The target was the RNA polymerase-binding protein DksA from Rhodocyclales, possibly a single domain of it, and the binder was a 119-residue nanobody, numbered sequentially rather than by an antibody scheme.

Target sequence: MQNETSLLASGEDEYMNEEQLAFFRARLERARDELQARPVALEVQGQDLMAAADPTDRATMEEERTATLMDRQRQSERLREIAAALRRIEEGEYGYCEATGEPIGLQRLLAYPTARLSLEAQHALEHTQRFVIRAA

Starting nanobody: QVQLVESGGGLVQAGGSLRLSCGASGTTSGIFMMGWYRQASGKQRELVASIIGGSRTNYADSVKGRFTISRDNAKNTVYLQMNSLKPEDTAVYYCKALRPVGFEAERYWGQGTQVTVSS

Co-folded model of the target and the binder:
């Protein structure tokens, strides 16, 4: 059984070998499958049909509608991130920082399997972002 | 949107030198990374050198000590000084930039410039 402790004990020449890539592929595929299995759409439609004259019921339905739409957005974003990470595995790029080419690191990937940047490069992005007035 | 234009490629004999330039234009404020990748025929594109945060540099092991990346922030231009060139350095060299969009990085590529090192 492959586990996180076994992965963290890996030697220097084993970074992103076949066994480590299989571990992260399986984790990413499971996360994708679980997200795709979630029931989302029918509850929002039913709430629209229940929009009656009662203001309290309408306020409650609006709060539920907003929460559902935010859940759909988060789900869609996570699915895109997972798909991109799986493509990086297929292309031989998974686990390496897009900005520096250095390893992202197993600990960071265990916590954030979809990460594209090392912690250091992510900090540089965030530092730069403080001085940008708006994203285009 | 950012446009990247490379120049300085060409044919050079082994042991020689070339200097590549890449100028960025358009919405260049906020570019936090610029760098060079190369792609030899039949191989995957690989990072050669990058500069982030205006000063921190990274190099592929195969070019350390031979290549130097630098950046002129006033001109939004990155340079790659390539010394002691080897036939193995033959490739199309691409300029890359990363700019923040939200909590993510948006990536931009140049068209590429051919570097050929003859033995």
């Amino acid at each position: 059984m492959q586990n996180e402790t076994s992965l963290l004990a890996s030697g220097e020449d084993e970074y992103m070998n076949e066994e480590q890539l299989a571990f992260f592929r399986a984790r990413l595929e499971r996360a994708r499958d679980e997200l795709q299995a979630r029931p989302v759409a029918l509850e929002v439609q039913g709430q629209d049909l229940m929009a009656a004259a009662d203001p309290t019921d309408r306020a409650t339905m609006e709060e539920e509608r907003t929460a559902t739409l935010m859940d759909r957005q988060r789900q869609s974003e996570r699915l895109r991130e997972i798909a991109a990470a799986l493509r990086r595995i297929e292309e031989g790029e998974y686990g390496y920082c897009e900005a520096t080419g250095e390893p992202i690191g197993l600990q960071r990937l265990l916590a954030y399997p979809t990460a594209r940047l090392s912690l250091e490069a992510q900090h540089a992005l965030e530092h730069t972002q403080r001085f940008v007035i708006r994203a285009a | 949107q950012v446009q990247l234009v490379e120049s300085g490629g060409g044919l050079v004999q082994a042991g020689g030198s070339l200097r590549l330039s890449c100028g960025a234009s358009g919405t260049t404020s906020g570019i936090f990374m610029m760098g060079w990748y190369r792609q030899a025929s039949g191989k995957q594109r690989e990072l050669v050198a990058s500069i982030i945060g205006g000063s921190r540099t990274n190099y592929a092991d195969s070019v350390k000590g031979r290549f130097t990346i630098s950046r002129d922030n006033a001109k939004n231009t990155v340079y790659l000084q390539m010394n002691s060139l080897k036939p193995e350095d033959t490739a199309v060299y691409y300029c890359k930039a990363l700019r923040p969009v939200g909590f993510e990085a948006e990536r931009y590529w140049g068209q590429g410039t051919q570097v050929t090192v003859s033995s």

The site on the target comprised loop residues around E98, A99, T100 and R116, together with a helical surface that included E120, A124, L125 and Q129. All structures and effects on binding described here came from prediction, not from laboratory measurement. Each variant carried one replacement in the binder and was compared with the reference, the best design up to that point.

## Variant 1: P100->A

Binder P100, in CDR3, packed against target L125, T128 and Q129. The predicted effect of P100->A on binding was favorable, and this variant became the reference.

Of those contacts, the alanine kept only L125. Binder F32 gained target L117, while binder G102 lost its backbone hydrogen bond to target Q129. Removing the rigid proline may have let the loop settle differently, but the contacts alone did not explain the gain.

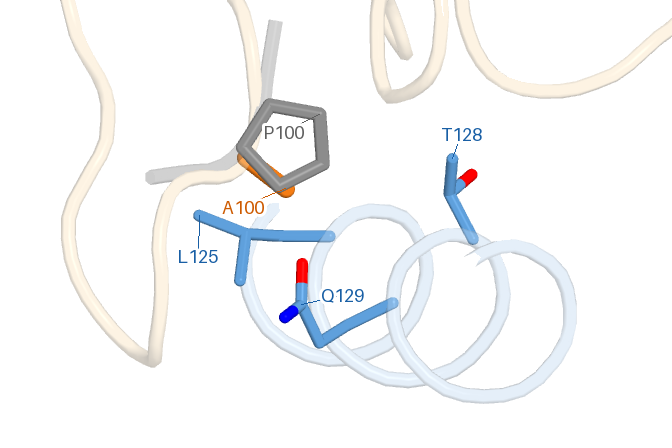
P100->A beside target L125, T128 and Q129, with the old side chain gray, the new one orange and target residues blue. Here and below, any dashes link polar atoms that lie close in one sampled model; the text follows the consensus of the predictions, so the two can differ.

## Variant 2: F32->Q

Binder F32, in CDR1, lay against target L117, A124, L125 and T128. With F32->Q, the predicted affinity fell sharply.

The nanobody adopted a different pose, with the glutamine against target T100 and G101 and hydrogen-bonded to the G101 backbone. A polar amide was probably a poor substitute for an aromatic ring on this largely hydrophobic patch.

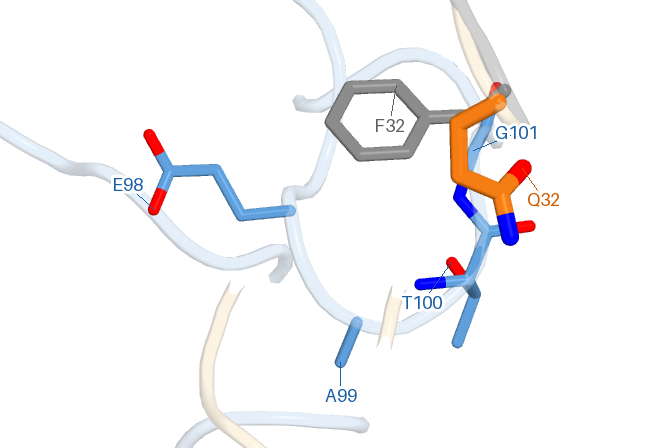
F32->Q near target E98, A99, T100 and G101, with the reference overlaid on the variant's pose.

## Variant 3: A105->R

Binder A105, in CDR3, hydrogen-bonded to target R116 through its backbone. A105->R was computed to be strongly destabilizing for binding.

The pose changed, and the arginine formed salt bridges with target E93 and E98 and a hydrogen bond to the target Y96 backbone. A long, positive side chain may have been hard to accommodate beside target R116 in the original arrangement.

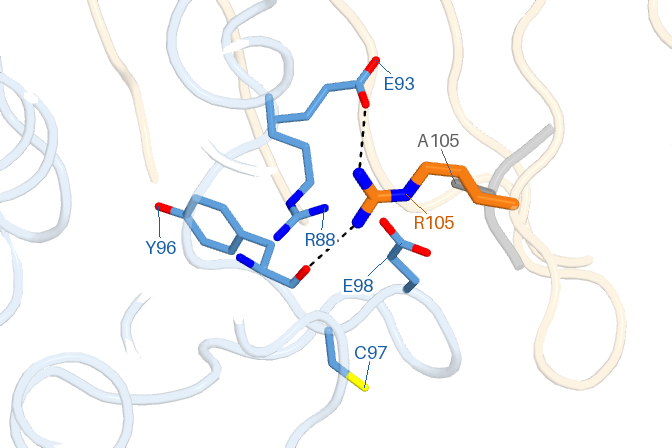
A105->R near target E93, Y96 and E98, with the reference overlaid on the variant's pose.

## Variant 4: L98->Y

Binder L98, in CDR3, rested on target E98 and A99. Given L98->Y, the nanobody was expected to bind much worse.

The complex could not be modelled with confidence, so no new contacts could be assigned. The tyrosine was possibly too large for the space against the target loop.

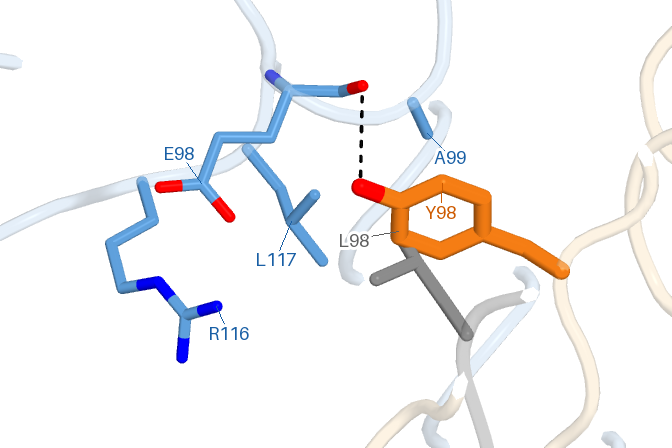
L98->Y with target E98, A99, R116 and L117.

## Variant 5: S29->K

Binder S29, in CDR1, only grazed target V132. The modelled effect of S29->K on binding was neutral, and the reference was retained.

The lysine likewise made little contact with V132, suggesting a peripheral position with room for a long polar side chain. Elsewhere, binder R56 stopped packing against target E120.

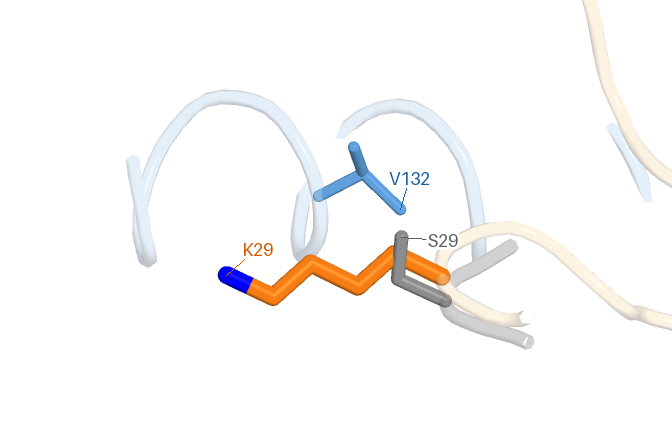
S29->K beside target V132.

## Variant 6: R107->Y

Binder R107, in CDR3, formed a salt bridge with target E98 while lying near the like-charged target R116. With R107->Y, the computed affinity dropped steeply.

The tyrosine packed against both residues but could not supply the salt bridge, which apparently mattered more than relief of the repulsion. Packing was also lost between binder F32, I52 and L98 and target L117, E120 and E98, respectively.

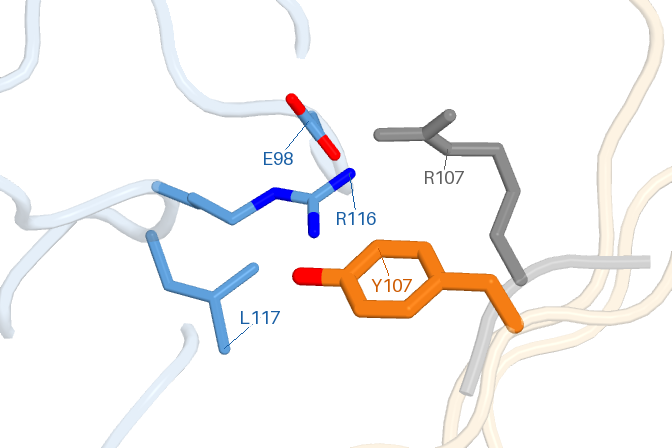
R107->Y with target E98, R116 and L117.

## Variant 7: K96->R

Binder K96, in CDR3, donated a hydrogen bond to the backbone of target E98. K96->R was predicted to be neutral for binding and was not kept.

The arginine formed a salt bridge with E98 but also approached the positive target R116. Binder R107 gained packing on both, while binder A105 lost its backbone bond to R116. These gains and losses may have cancelled.

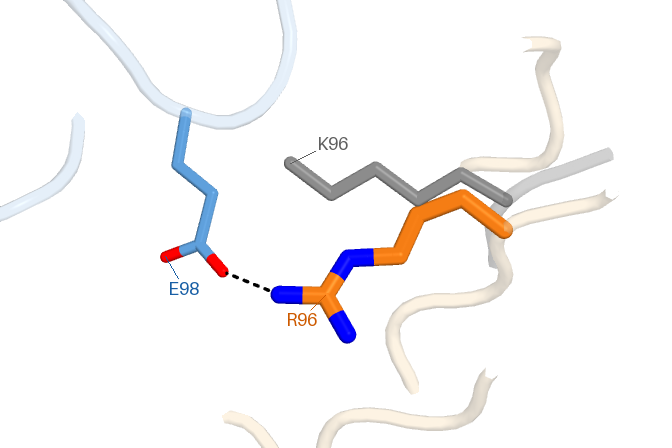
K96->R beside target E98.

## Variant 8: A105->W

The small binder residue A105 engaged target R116 through a backbone hydrogen bond. The nanobody carrying A105->W was predicted to bind far more weakly.

The tryptophan hydrogen-bonded to target E98 and packed against E98, R116, L117 and L125, and binder G102 regained its bond to target Q129. However, the backbone bond to R116 disappeared, as did the contacts of binder Y37, L47 and A100 with target E98, T100 and L125, respectively. As with arginine here, bulk seemed to disturb the surrounding interface.

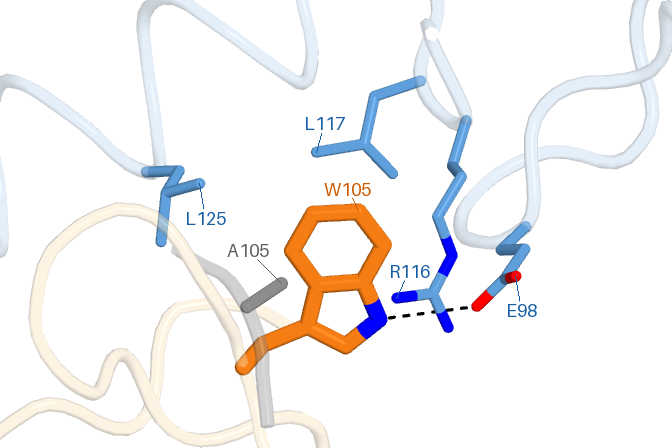
A105->W with target E98, R116, L117 and L125.

## Variant 9: G102->N

Binder G102, in CDR3, made only marginal contact with target L125 and Q129. The computed effect of G102->N on binding was favorable, and this variant became the reference, with P100->A retained.

The backbones of binder N102 and V101 both hydrogen-bonded to target Q129. Binder A100 now packed against Q129, and binder F103 against target E126. Since the new bonds came from the main chain, replacing the flexible glycine plausibly steadied the loop against the helix.

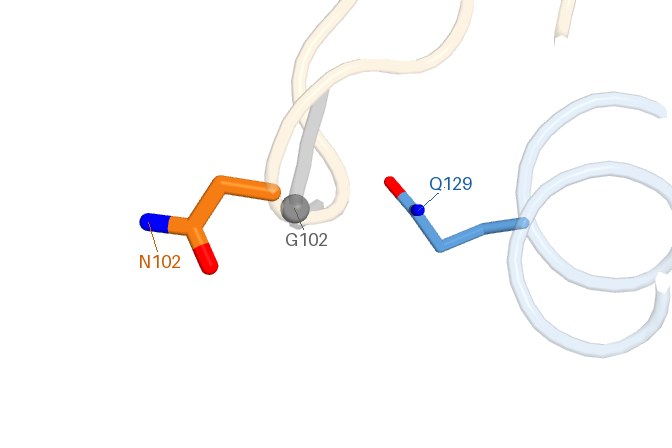
G102->N beside target Q129.

## Variant 10: I52->W

Binder I52, in CDR2, packed against target T100, E120 and A121. With I52->W, the predicted affinity stayed about where it was, and the reference stood.

The pose nevertheless differed, placing the tryptophan on target E93 and Y96. The result therefore did not show that the original site could accommodate a large ring.

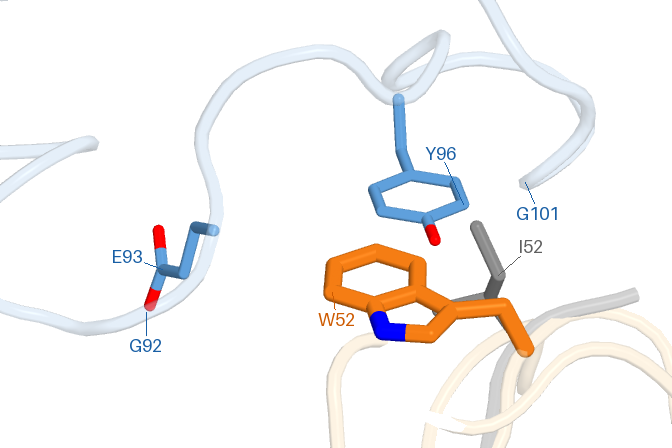
I52->W near target G92, E93, Y96 and G101, with the reference overlaid on the variant's pose.

## Variant 11: G30->L

Binder G30, in CDR1, lightly touched target T128 and V132. G30->L was modelled as destabilizing for binding.

The leucine packed against V132, but binder V101 lost its backbone bond to target Q129, and binder F103 lost target R130 and I133. The added side chain may have nudged CDR3 away from the helix.

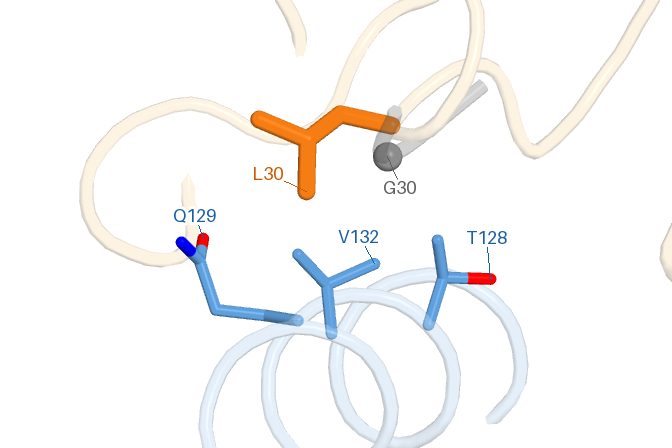
G30->L with target T128, Q129 and V132.

## Variant 12: M33->R

Binder M33, in CDR1, lay against target A99. With M33->R in place, the nanobody was expected to bind much less well.

It took another pose, in which the arginine packed against target E93 and hydrogen-bonded to the backbones of target E91 and G92. The nonpolar contact with A99 was probably unsuited to a charged group.

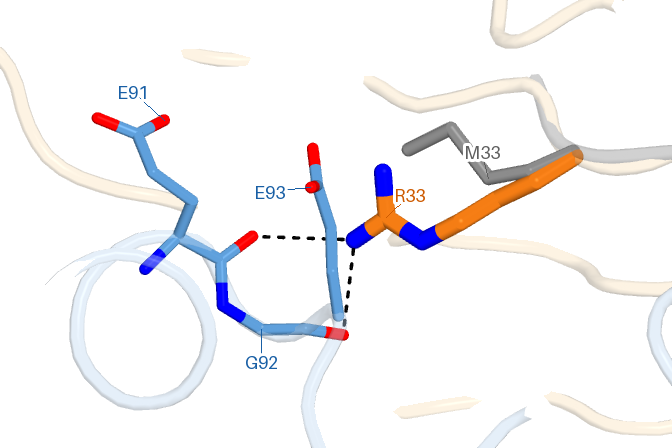
M33->R near target E91, G92 and E93, with the reference overlaid on the variant's pose.

## Variant 13: N102->H

Binder N102 bonded to target Q129 through its backbone. The predicted effect of N102->H on binding was neutral, so asparagine was kept.

Histidine preserved the bond, consistent with main-chain shape mattering more here than the particular side chain.

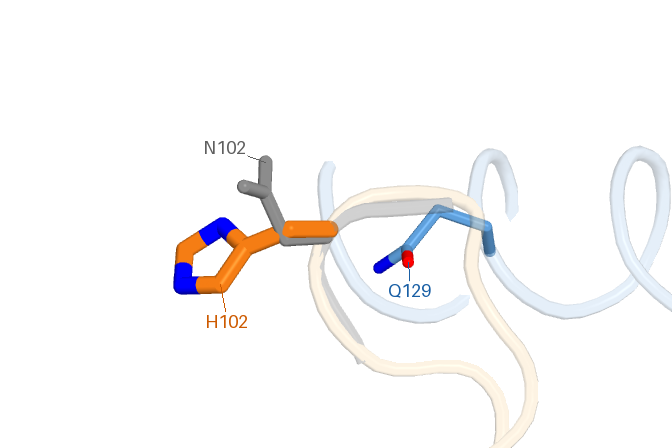
N102->H beside target Q129.

## Variant 14: R56->N

Binder R56, in CDR2, formed a salt bridge with target E120. With R56->N, the modelled affinity was essentially unchanged, and the reference was retained.

The asparagine hydrogen-bonded to E120, suggesting that an uncharged polar partner was sufficient.

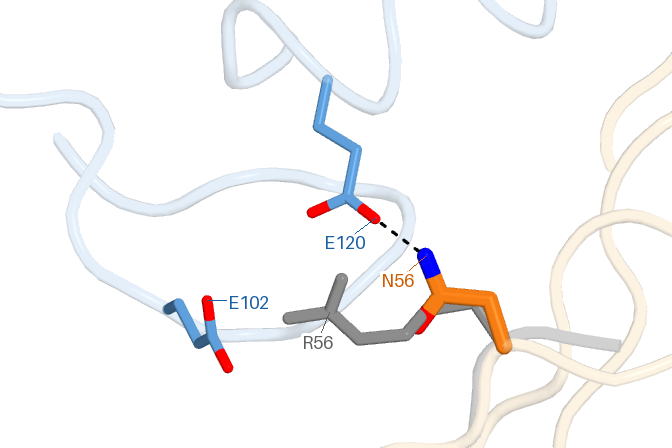
R56->N with target E102 and E120.

## Variant 15: R107->W

In the reference, binder R107 still paired with target E98, close to target R116. R107->W was predicted to destabilize binding severely.

The tryptophan packed against both and hydrogen-bonded to E98, which apparently did not make up for the salt bridge. Binder A105 lost its backbone bond to R116, and an unfavorable approach of binder E104 to target E81 also disappeared.

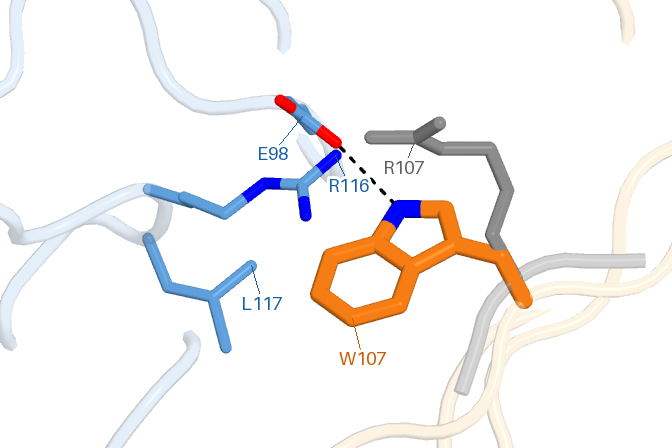
R107->W with target E98, R116 and L117.

## Variant 16: R107->F

Binder R107 offered a positive charge to target E98, despite the nearby target R116. Given R107->F, the nanobody was expected to bind worse.

The phenylalanine packed against both residues, while binder F32 lost target L117 and binder A105 lost its bond to R116. Every aromatic replacement here removed the salt bridge, the likeliest shared cause, although the contacts did not explain why this penalty was milder.

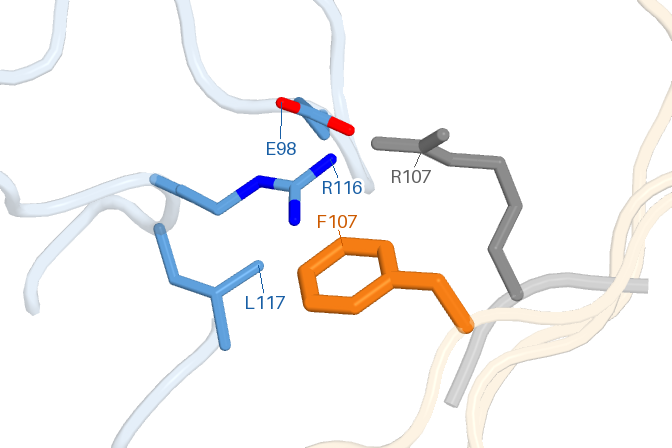
R107->F with target E98, R116 and L117.

## Variant 17: R56->K

Binder R56 was paired with the carboxylate of target E120. The computed effect of R56->K on binding was neutral, and the replacement was not adopted.

Lysine kept the salt bridge and packed against E120. Together with the asparagine variant, this suggested that several polar side chains could serve here.

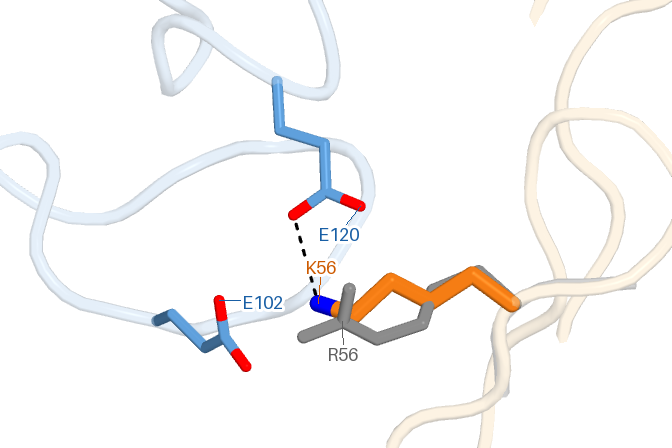
R56->K with target E102 and E120.

## Final design and target preferences

The best design was variant 9, which combined P100->A and G102->N. It was predicted to bind far better than the starting nanobody, with a confidently modelled interface.

Final nanobody: QVQLVESGGGLVQAGGSLRLSCGASGTTSGIFMMGWYRQASGKQRELVASIIGGSRTNYADSVKGRFTISRDNAKNTVYLQMNSLKPEDTAVYYCKALRAVNFEAERYWGQGTQVTVSS

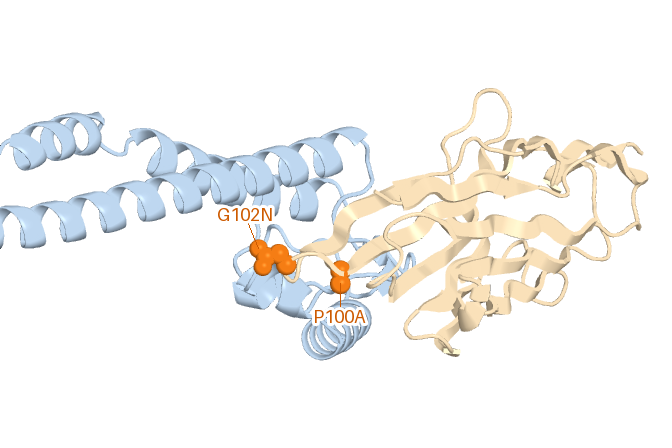
The whole final complex, with the target pale blue, the binder pale orange and the side chains that differ from the start shown as orange spheres.

At the target's loops, the predictions favored a positive residue at binder position 107 to pair with target E98, and lysine or arginine at binder position 96. They favored nonpolar, moderately sized binder residues, M33 and L98, against target A99, and a small residue at binder position 105, whose backbone met target R116. Binder Y37, L47, S50 and N58 also contacted the target's E98 to T100 stretch but were not varied.

At the helical surface, the predictions favored the hydrophobic binder F32 over target L117, A124, L125 and T128. In CDR3, they preferred alanine to proline at position 100 and asparagine or histidine to glycine at 102. In the final design, this loop presented its backbone to target Q129 and laid binder F103 across target E126, Q129, R130 and I133. Binder position 56 accepted arginine, lysine or asparagine opposite target E120, and position 29 tolerated lysine.

The predictions disfavored added bulk at binder positions 30, 98 and 105, glutamine at 32, arginine at 33 and aromatic rings at 107. New contacts made by a larger side chain often came at the expense of existing ones elsewhere in the interface.